# Tuning a minibinder against an archaeal ArsR-type protein

The target was an archaeal HTH arsR-type domain-containing protein: MEEETIITHLLGNSPKVKVMDLLIIGRRLEYCISDLAEHAGVGRSTIYRMLDVMLKDKILVKKRKLGRIQLYQLNMENPRVKLLVKMFDELANINSEEEIKRQTMKVKVKR

The starting binder had 64 residues: MSKSKSSEKFKIAKEIDFKKNFKNILEFLKEEAEEKGITPEEKKKIEKKALKHLMKAYGIPPKL

Co-folded model of the target and the binder:
Amino acid sequence: MEEETIITHLLGNSPKVKVMDLLIIGRRLEYCISDLAEHAGVGRSTIYRMLDVMLKDKILVKKRKLGRIQLYQLNMENPRVKLLVKMFDELANINSEEEIKRQTMKVKVKR
Amino acid sequence: MSKSKSSEKFKIAKEIDFKKNFKNILEFLKEEAEEKGITPEEKKKIEKKALKHLMKAYGIPPKL
Repeated sequence: MEEETIITHLLGNSPKVKVMDLLIIGRRLEYCISDLAEHAGVGRSTIYRMLDVMLKDKILVKKRKLGRIQLYQLNMENPRVKLLVKMFDELANINSEEEIKRQTMKVKVKR
Repeated sequence: MSKSKSSEKFKIAKEIDFKKNFKNILEFLKEEAEEKGITPEEKKKIEKKALKHLMKAYGIPPKL
């Protein structure tokens, strides 16, 4: 069973959420369609449907080509994308800090 | 192999952002441990749990 990420745990495990989760985590990477489908765990048809919308809304941008293969990347210049990425990083930080607080409250302190 | 090199780039790229956030988490733990008088052994145990938690958030599988 695939483990939930912060985003899929919060927003559910729909194909669209899985793709957004992958793109946010892999913000520094360029993906072809096959990589997106494979790593997000969704069908290629899902990627094609999302691609048109994400390119139109400038969430995703076309990058370089490797031969015939077009690569895409999350558009970190888009303010809405910046907010999503920041939210992800802050949620990850908060979750880890709360786990630390829970663990430190469980530990018997020396008297 | 071209495949192997590409897969390693994906892992390394994810680790850059993970490491930035993990540094913040270690500092938070250091302050909590000092405040509550937590032993180095217990601090190391808590650190491992926090690391695992953050690795999941960034899609980095822990070594099995």

The binder presented two helices. The first lay against target Ile25 and the Arg27–Leu29 loop, and both met the helical target surface from Phe88 to Val107. All structures and outcomes here were computed, so experiments might disagree.

Each candidate added binder substitutions to the incumbent, meaning the best design so far, and was compared with it.

## 1. F10G and Y58N

Binder Phe10 packed on target Leu29, while Tyr58 packed on target Phe88 and hydrogen-bonded to Asp89. Predicted target engagement fell relative to the incumbent. No reliable complex emerged, perhaps because removing both rings stripped away too much nonpolar surface.

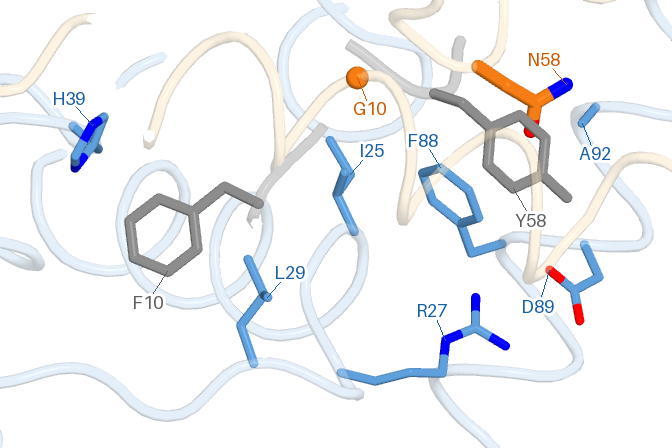
Y58N and F10G near target Leu29, Phe88 and Asp89, with old side chains gray, new ones orange and target residues blue. Here and below, any dashes link polar atoms that lie close in one sampled model; some don't hold up in repeat predictions, and the text doesn't count them.

## 2. A13M and H53N

Binder Ala13 touched target Leu29, and His53 lay against target Asn95 and Glu99. The pair seemed to leave predicted affinity intact. Met13 also reached target Arg28, whereas Asn53 only grazed Glu99, so a gain may have offset a loss.

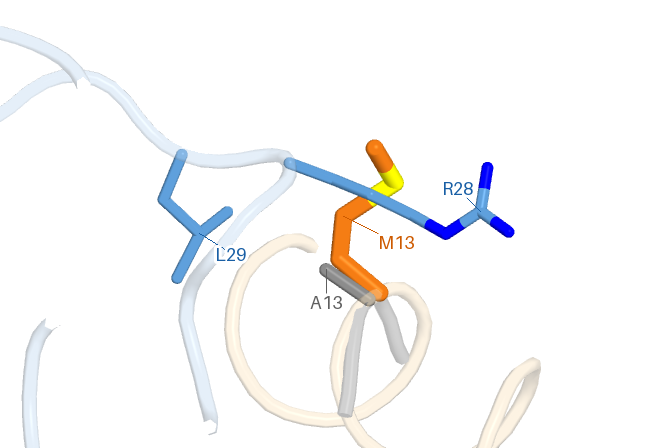
A13M beside target Arg28 and Leu29.

## 3. E42V and I46P

Binder Glu42 rested on target Val107, and Ile46 on target Ile100, Gln103 and Thr104. The modeled binding was far looser, with no dependable pose. Proline lacks the amide hydrogen a helix needs and probably disrupted the second helix, though valine was not tested separately.

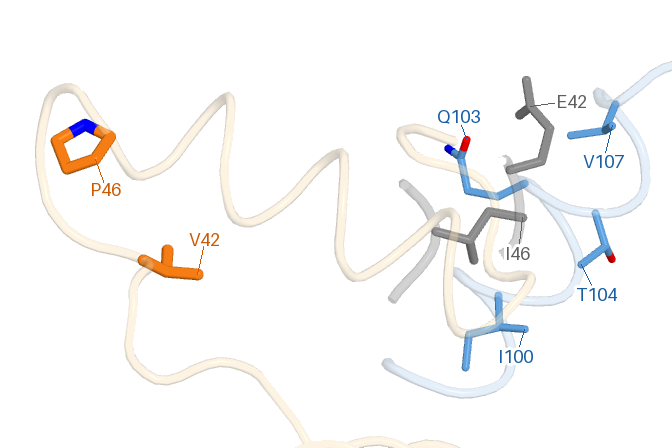
I46P and E42V, overlaid on the earlier pose, near target Ile100, Gln103, Thr104 and Val107.

## 4. I16V and I46M

Binder Ile16 packed on target Arg28, while Ile46 met target Ile100, Gln103 and Thr104. Predicted engagement was reduced, and the binder could not be placed confidently. Flexible methionine may have fitted less well than branched isoleucine, but no contacts were available to explain the drop.

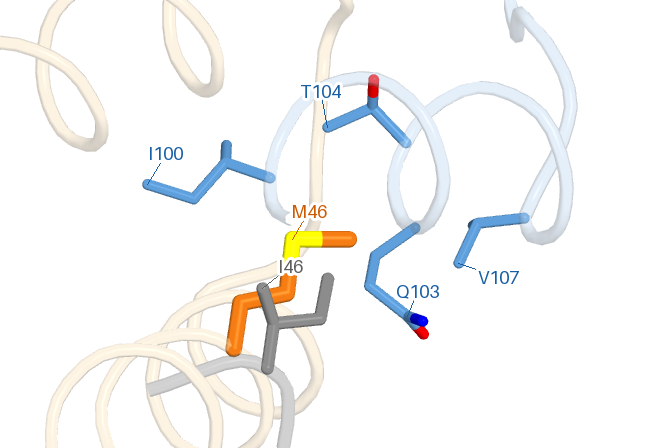
I46M among target Ile100, Gln103, Thr104 and Val107.

## 5. F28H and L29E

Binder Phe28 covered target Glu97, Ile100 and Lys101, and binder Leu29 also touched Ile100. These substitutions appeared to diminish predicted affinity. The pose became uncertain, plausibly because polar groups made poor cover for the hydrophobic Ile100.

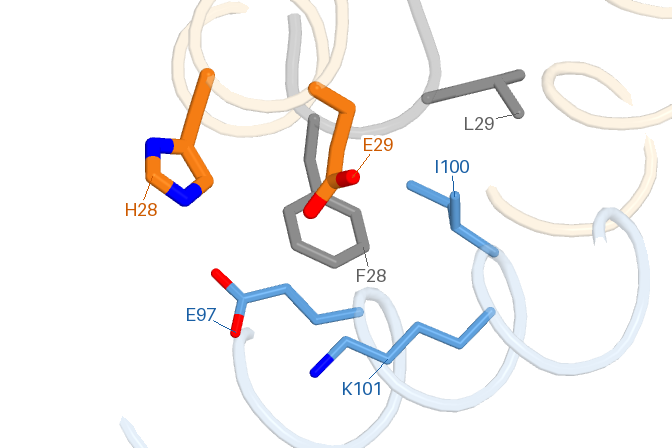
F28H and L29E near target Glu97, Ile100 and Lys101.

## 6. I16K and F28I

Binder Ile16 leaned on target Arg28, and Phe28 on target Glu97, Ile100 and Lys101. The modeled complex suggested little change in binding. Lys16 found no steady partner, and Ile28 kept only target Glu97. Elsewhere, binder Ile46 lost target Thr104, but new contacts with target Ser96 and Glu99 may have compensated.

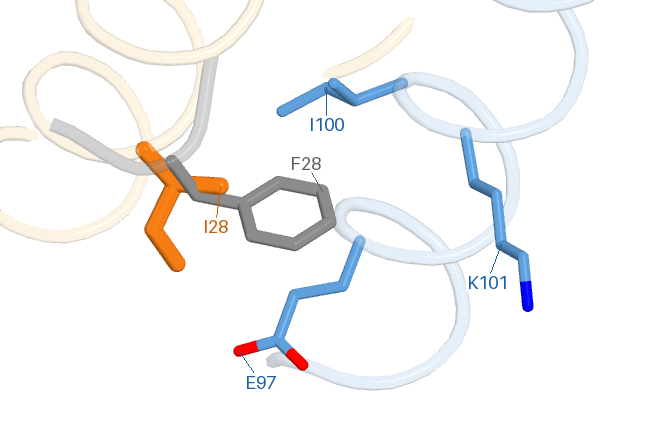
F28I beside target Glu97, Ile100 and Lys101.

## 7. A50M and K56H

Binder Ala50 packed on target Ile100, while Lys56 brushed target Glu3 and Thr5. Predicted engagement was comparable to the incumbent's. His56 remained peripheral, and Met50 spread across target Ser96, Glu99 and Ile100. Binder Ile46, Lys49 and Leu54 each lost packing, suggesting that the extra bulk displaced its neighbors.

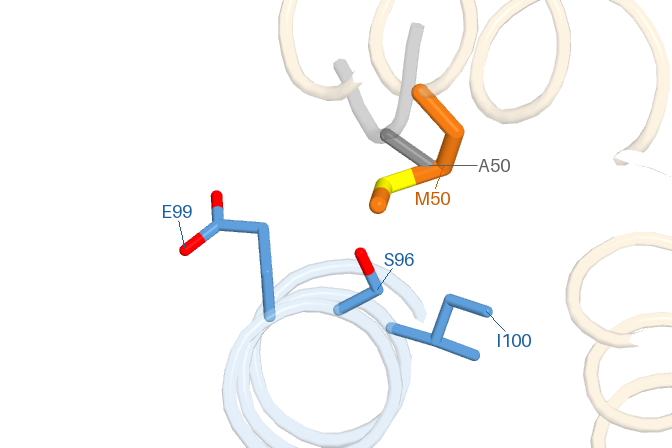
A50M against target Ser96, Glu99 and Ile100.

## 8. F10R and A50E

Binder Phe10 sat on target Leu29, and Ala50 on target Ile100. Predicted affinity dropped sharply, and no convincing pose remained. Both substitutions put charges against hydrophobic side chains, where shedding water was probably costly.

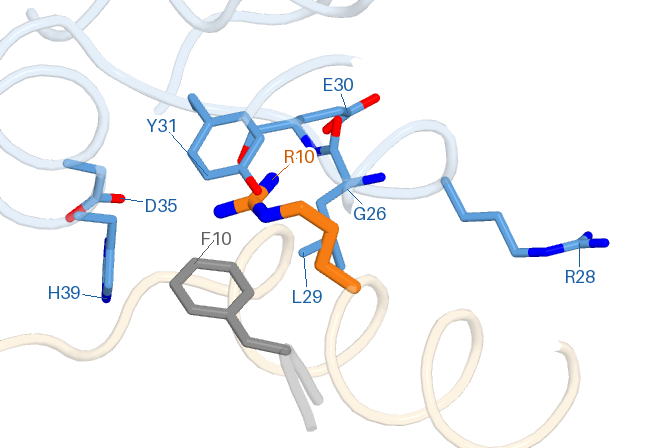
F10R, overlaid on the earlier pose, near target Arg28, Leu29, Tyr31 and His39.

## 9. I25V and K49R

Binder Ile25 touched target Asn93 and Ser96, while Lys49 packed on and hydrogen-bonded to target Gln103. Modeled binding was essentially unchanged. Val25 kept only target Ser96, and Arg49 retained the packing without the hydrogen bond. The lost contacts apparently mattered little here.

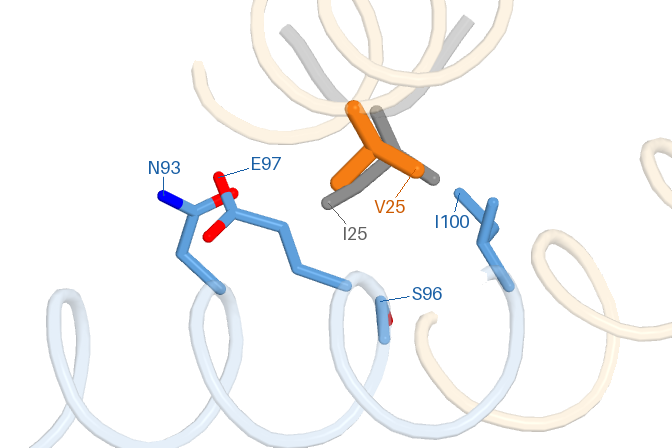
I25V near target Asn93 and Ser96.

## 10. K5R and H53V

Binder Lys5 had no steady target contact, and His53 packed on target Asn95 and Glu99. Predicted engagement improved, making this candidate the incumbent.

Arg5 stayed unengaged, while Val53 added packing on target Ser96. The backbones of binder Ala50 and Leu54 gained hydrogen bonds to that serine, although Lys36 lost its bond to target Thr104. Compact valine may have let the helix settle closer, but it was not tested alone.

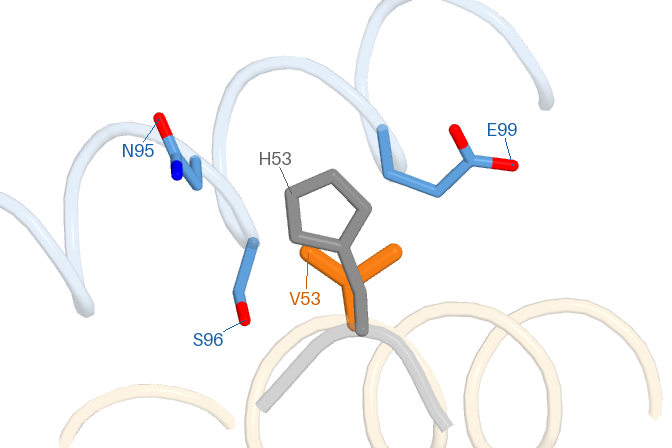
H53V against target Asn95, Ser96 and Glu99.

## 11. F10M and K56R

In the new incumbent, binder Phe10 contacted target Leu22, Gly26, Leu29, Tyr31 and His39, while Lys56 skimmed target Glu3 and Glu4. The pair seemed to preserve predicted affinity. Arg56 stayed marginal, and Met10 kept all the ring's partners except Gly26, suggesting that another sizable hydrophobic residue could serve.

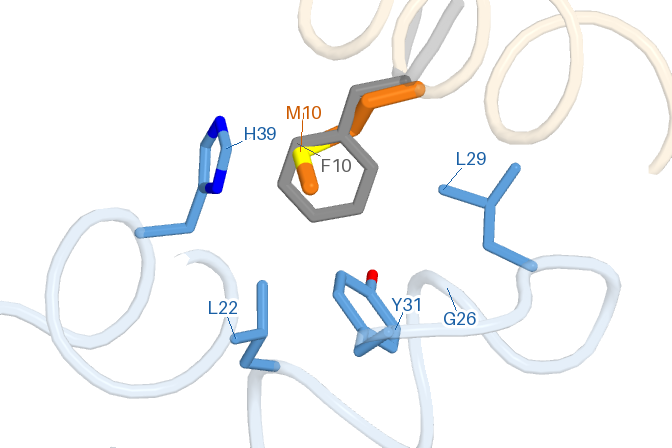
F10M among target Leu22, Gly26, Leu29, Tyr31 and His39.

## 12. K9L and I46Y

Binder Lys9 grazed target Leu29, and Ile46 packed on target Ile100, Gln103 and Thr104. The modeled complex pointed to looser binding. Leu9 remained marginal, Tyr46 lost target Ile100, and binder Ile38 and Glu42 left target Val107. Although binder Lys36 regained its hydrogen bond, the ring was probably too bulky here.

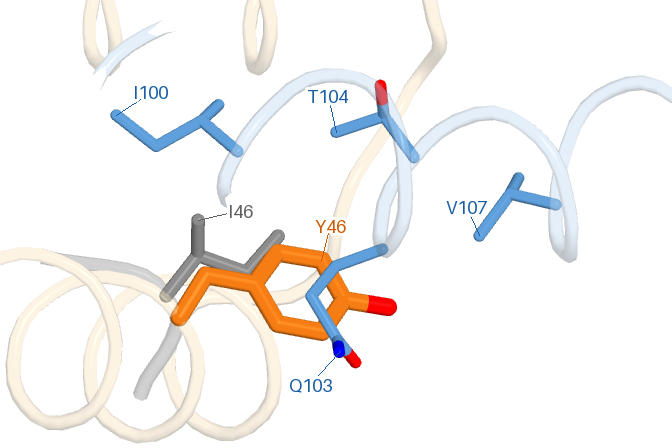
I46Y near target Ile100, Gln103, Thr104 and Val107.

## 13. F10M and E42Q

Binder Phe10 occupied the patch around target Leu29, and Glu42 touched target Val107. Predicted engagement roughly matched the incumbent's. Met10 held only target Leu29 and Tyr31, and Gln42 kept Val107, a contact that apparently needed no charge.

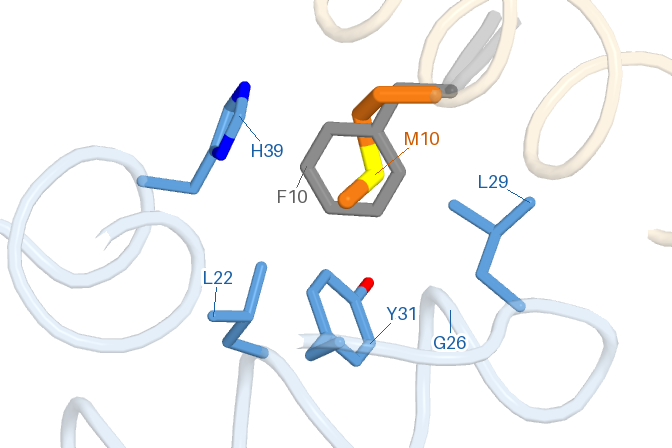
F10M near target Leu22, Leu29, Tyr31 and His39.

## 14. D17E and I25V

Binder Asp17 packed on and formed salt bridges with target Arg27 and Arg28, while Ile25 touched target Asn93 and Ser96. The pair enhanced predicted affinity and was carried forward.

Glu17 paired with target Arg27, and Val25 kept Ser96. Binder Ser6 gained a hydrogen bond to target Asp35, Phe10 reached target Ile25, and Pro61 met target Glu3. The longer acid may have let the first helix shift. I25V had been neutral alongside K49R, which hinted at Glu17 without isolating it.

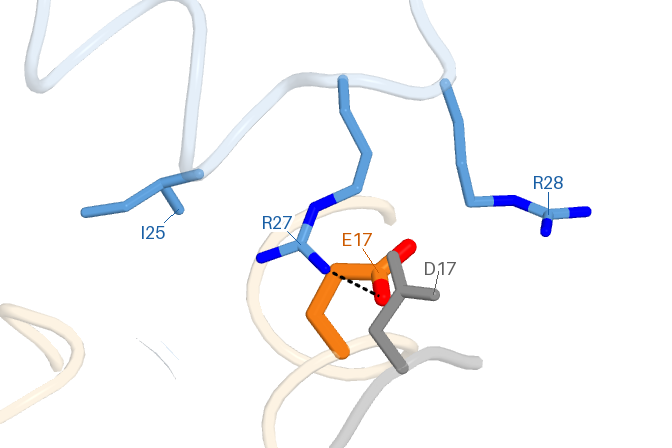
D17E beside target Ile25, Arg27 and Arg28.

## 15. I38V and L54F

Binder Ile38 packed on target Thr104, while Leu54 packed on target Ala92 and hydrogen-bonded to Ser96 through its backbone. Modeled binding tightened, and this became the incumbent.

Both new residues kept those contacts. Binder Asn21 gained packing on target Asp89, Val25 reached target Asn93, and Glu42 formed a salt bridge with target Arg111. Binder Lys49 and Tyr58 lost hydrogen bonds, and Tyr58 left target Ala92. The benefit may have come indirectly, through repositioned helices.

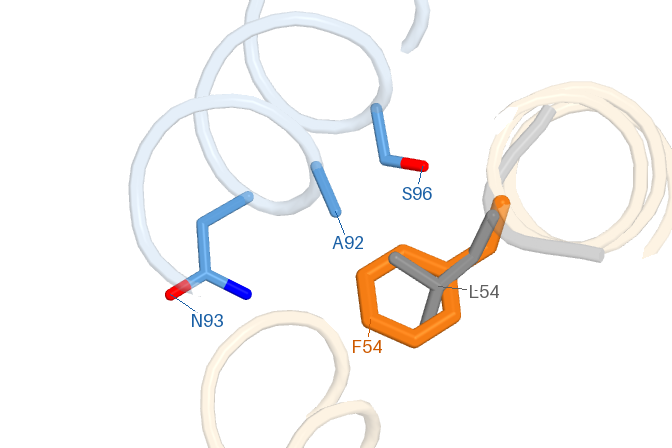
L54F near target Ala92, Asn93 and Ser96.

## 16. F28I and V53T

Binder Phe28 covered target Glu97, Ile100 and Lys101, and Val53 met target Asn95, Ser96 and Glu99. Predicted engagement was greatly reduced. Ile28 lost target Lys101, Thr53 lost Glu99, and hydrogen bonds around binder Asn21, Glu32 and Lys49 were reshuffled. F28I and a polar residue at 53 had each been tolerated earlier, so the combination or the changed background may have been responsible.

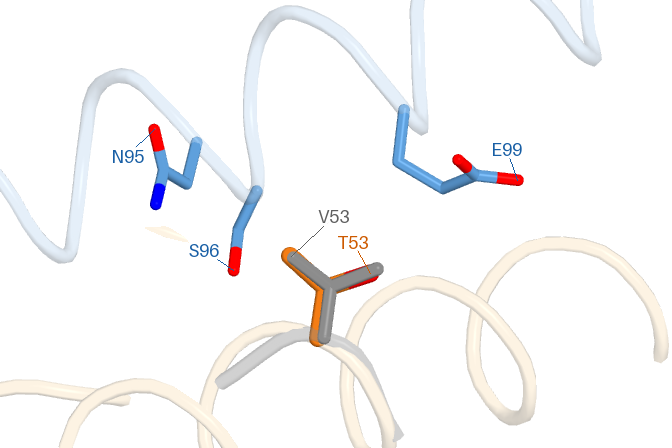
V53T beside target Asn95, Ser96 and Glu99.

## 17. I16E and A57F

Binder Ile16 packed on target Arg28. Ala57 sat against target Ile6 and Ala92, sharing a backbone hydrogen bond with Ile6. The pair severely diminished predicted affinity.

Glu16 made no steady contact, despite the nearby arginine. Phe57 kept target Ile6 but traded Ala92 for His9 and Asn95. Since I16K had lost the same contact without evident cost, crowding at 57 was the likelier, though unproven, cause.

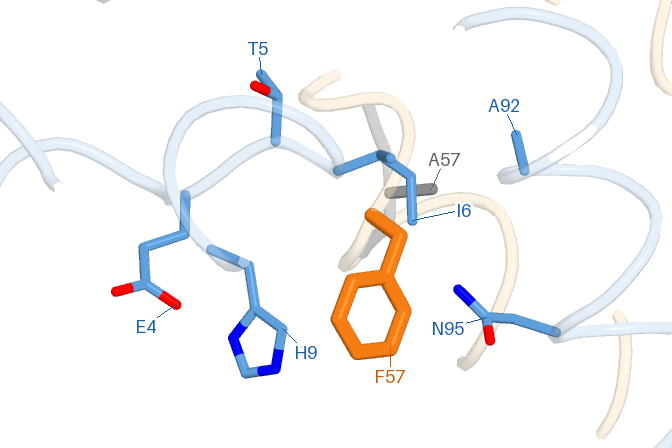
A57F among target Ile6, His9, Ala92 and Asn95.

## 18. K3I and F54L

Binder Lys3 packed on target Glu38, and Phe54 contacted target Ala92 and Ser96. The modeled complex suggested weaker binding. Ile3 disengaged, while Leu54 kept its partners. Binder Tyr58 recovered its lost contacts, but Asn21 and Val25 gave up the packing gained in candidate 15. That reversal suggested Phe54 supported its neighbors, although losing Lys3 could also explain the decline.

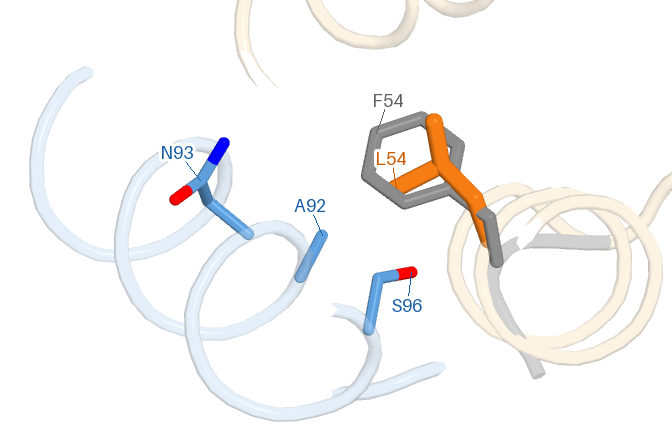
F54L near target Ala92, Asn93 and Ser96.

## What this target wants from a binder

The overall best was candidate 15, carrying K5R, D17E, I25V, I38V, H53V and L54F: MSKSRSSEKFKIAKEIEFKKNFKNVLEFLKEEAEEKGVTPEEKKKIEKKALKVFMKAYGIPPKL

It was predicted to bind far better than the starting design, with a confidently modeled interface.

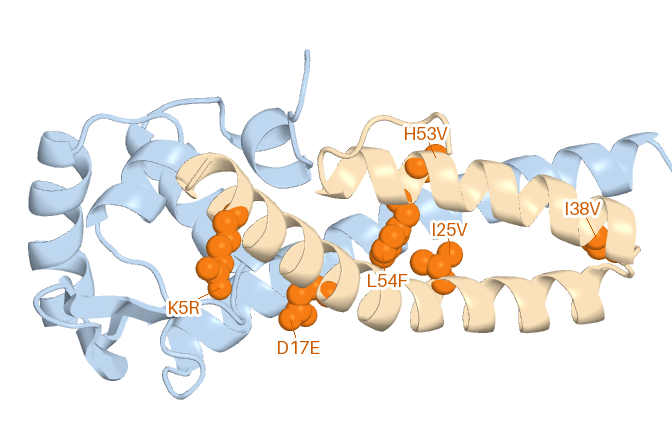
The whole final complex, with the target pale blue, the binder pale orange and side chains differing from the start as orange spheres.

Because substitutions came in pairs, preferences at single positions remained inferences. On the binder's first helix, the predictions favored a large hydrophobic residue at 10, phenylalanine or methionine, against target Leu22 and Leu29. They also favored glutamate at 17 facing target Arg27 and Arg28. Binder Asn21 supplied hydrogen bonds to target Asp89 and Asn93.

Target Ile100 was best covered by nonpolar side chains, supplied by binder Phe28, Leu29, Ile46 and Ala50. Every candidate replacing Ile46 fared worse. Further along the second helix, the predictions favored compact Val53 by target Ser96, Phe54 over target Ala92, small Ala57 against target Ile6, and Tyr58 on target Phe88.

The predictions argued against charges facing target Leu29 or Ile100, proline within the second helix, rings at binder positions 46 or 57, and stripping the aromatic residues at 10 and 58 together.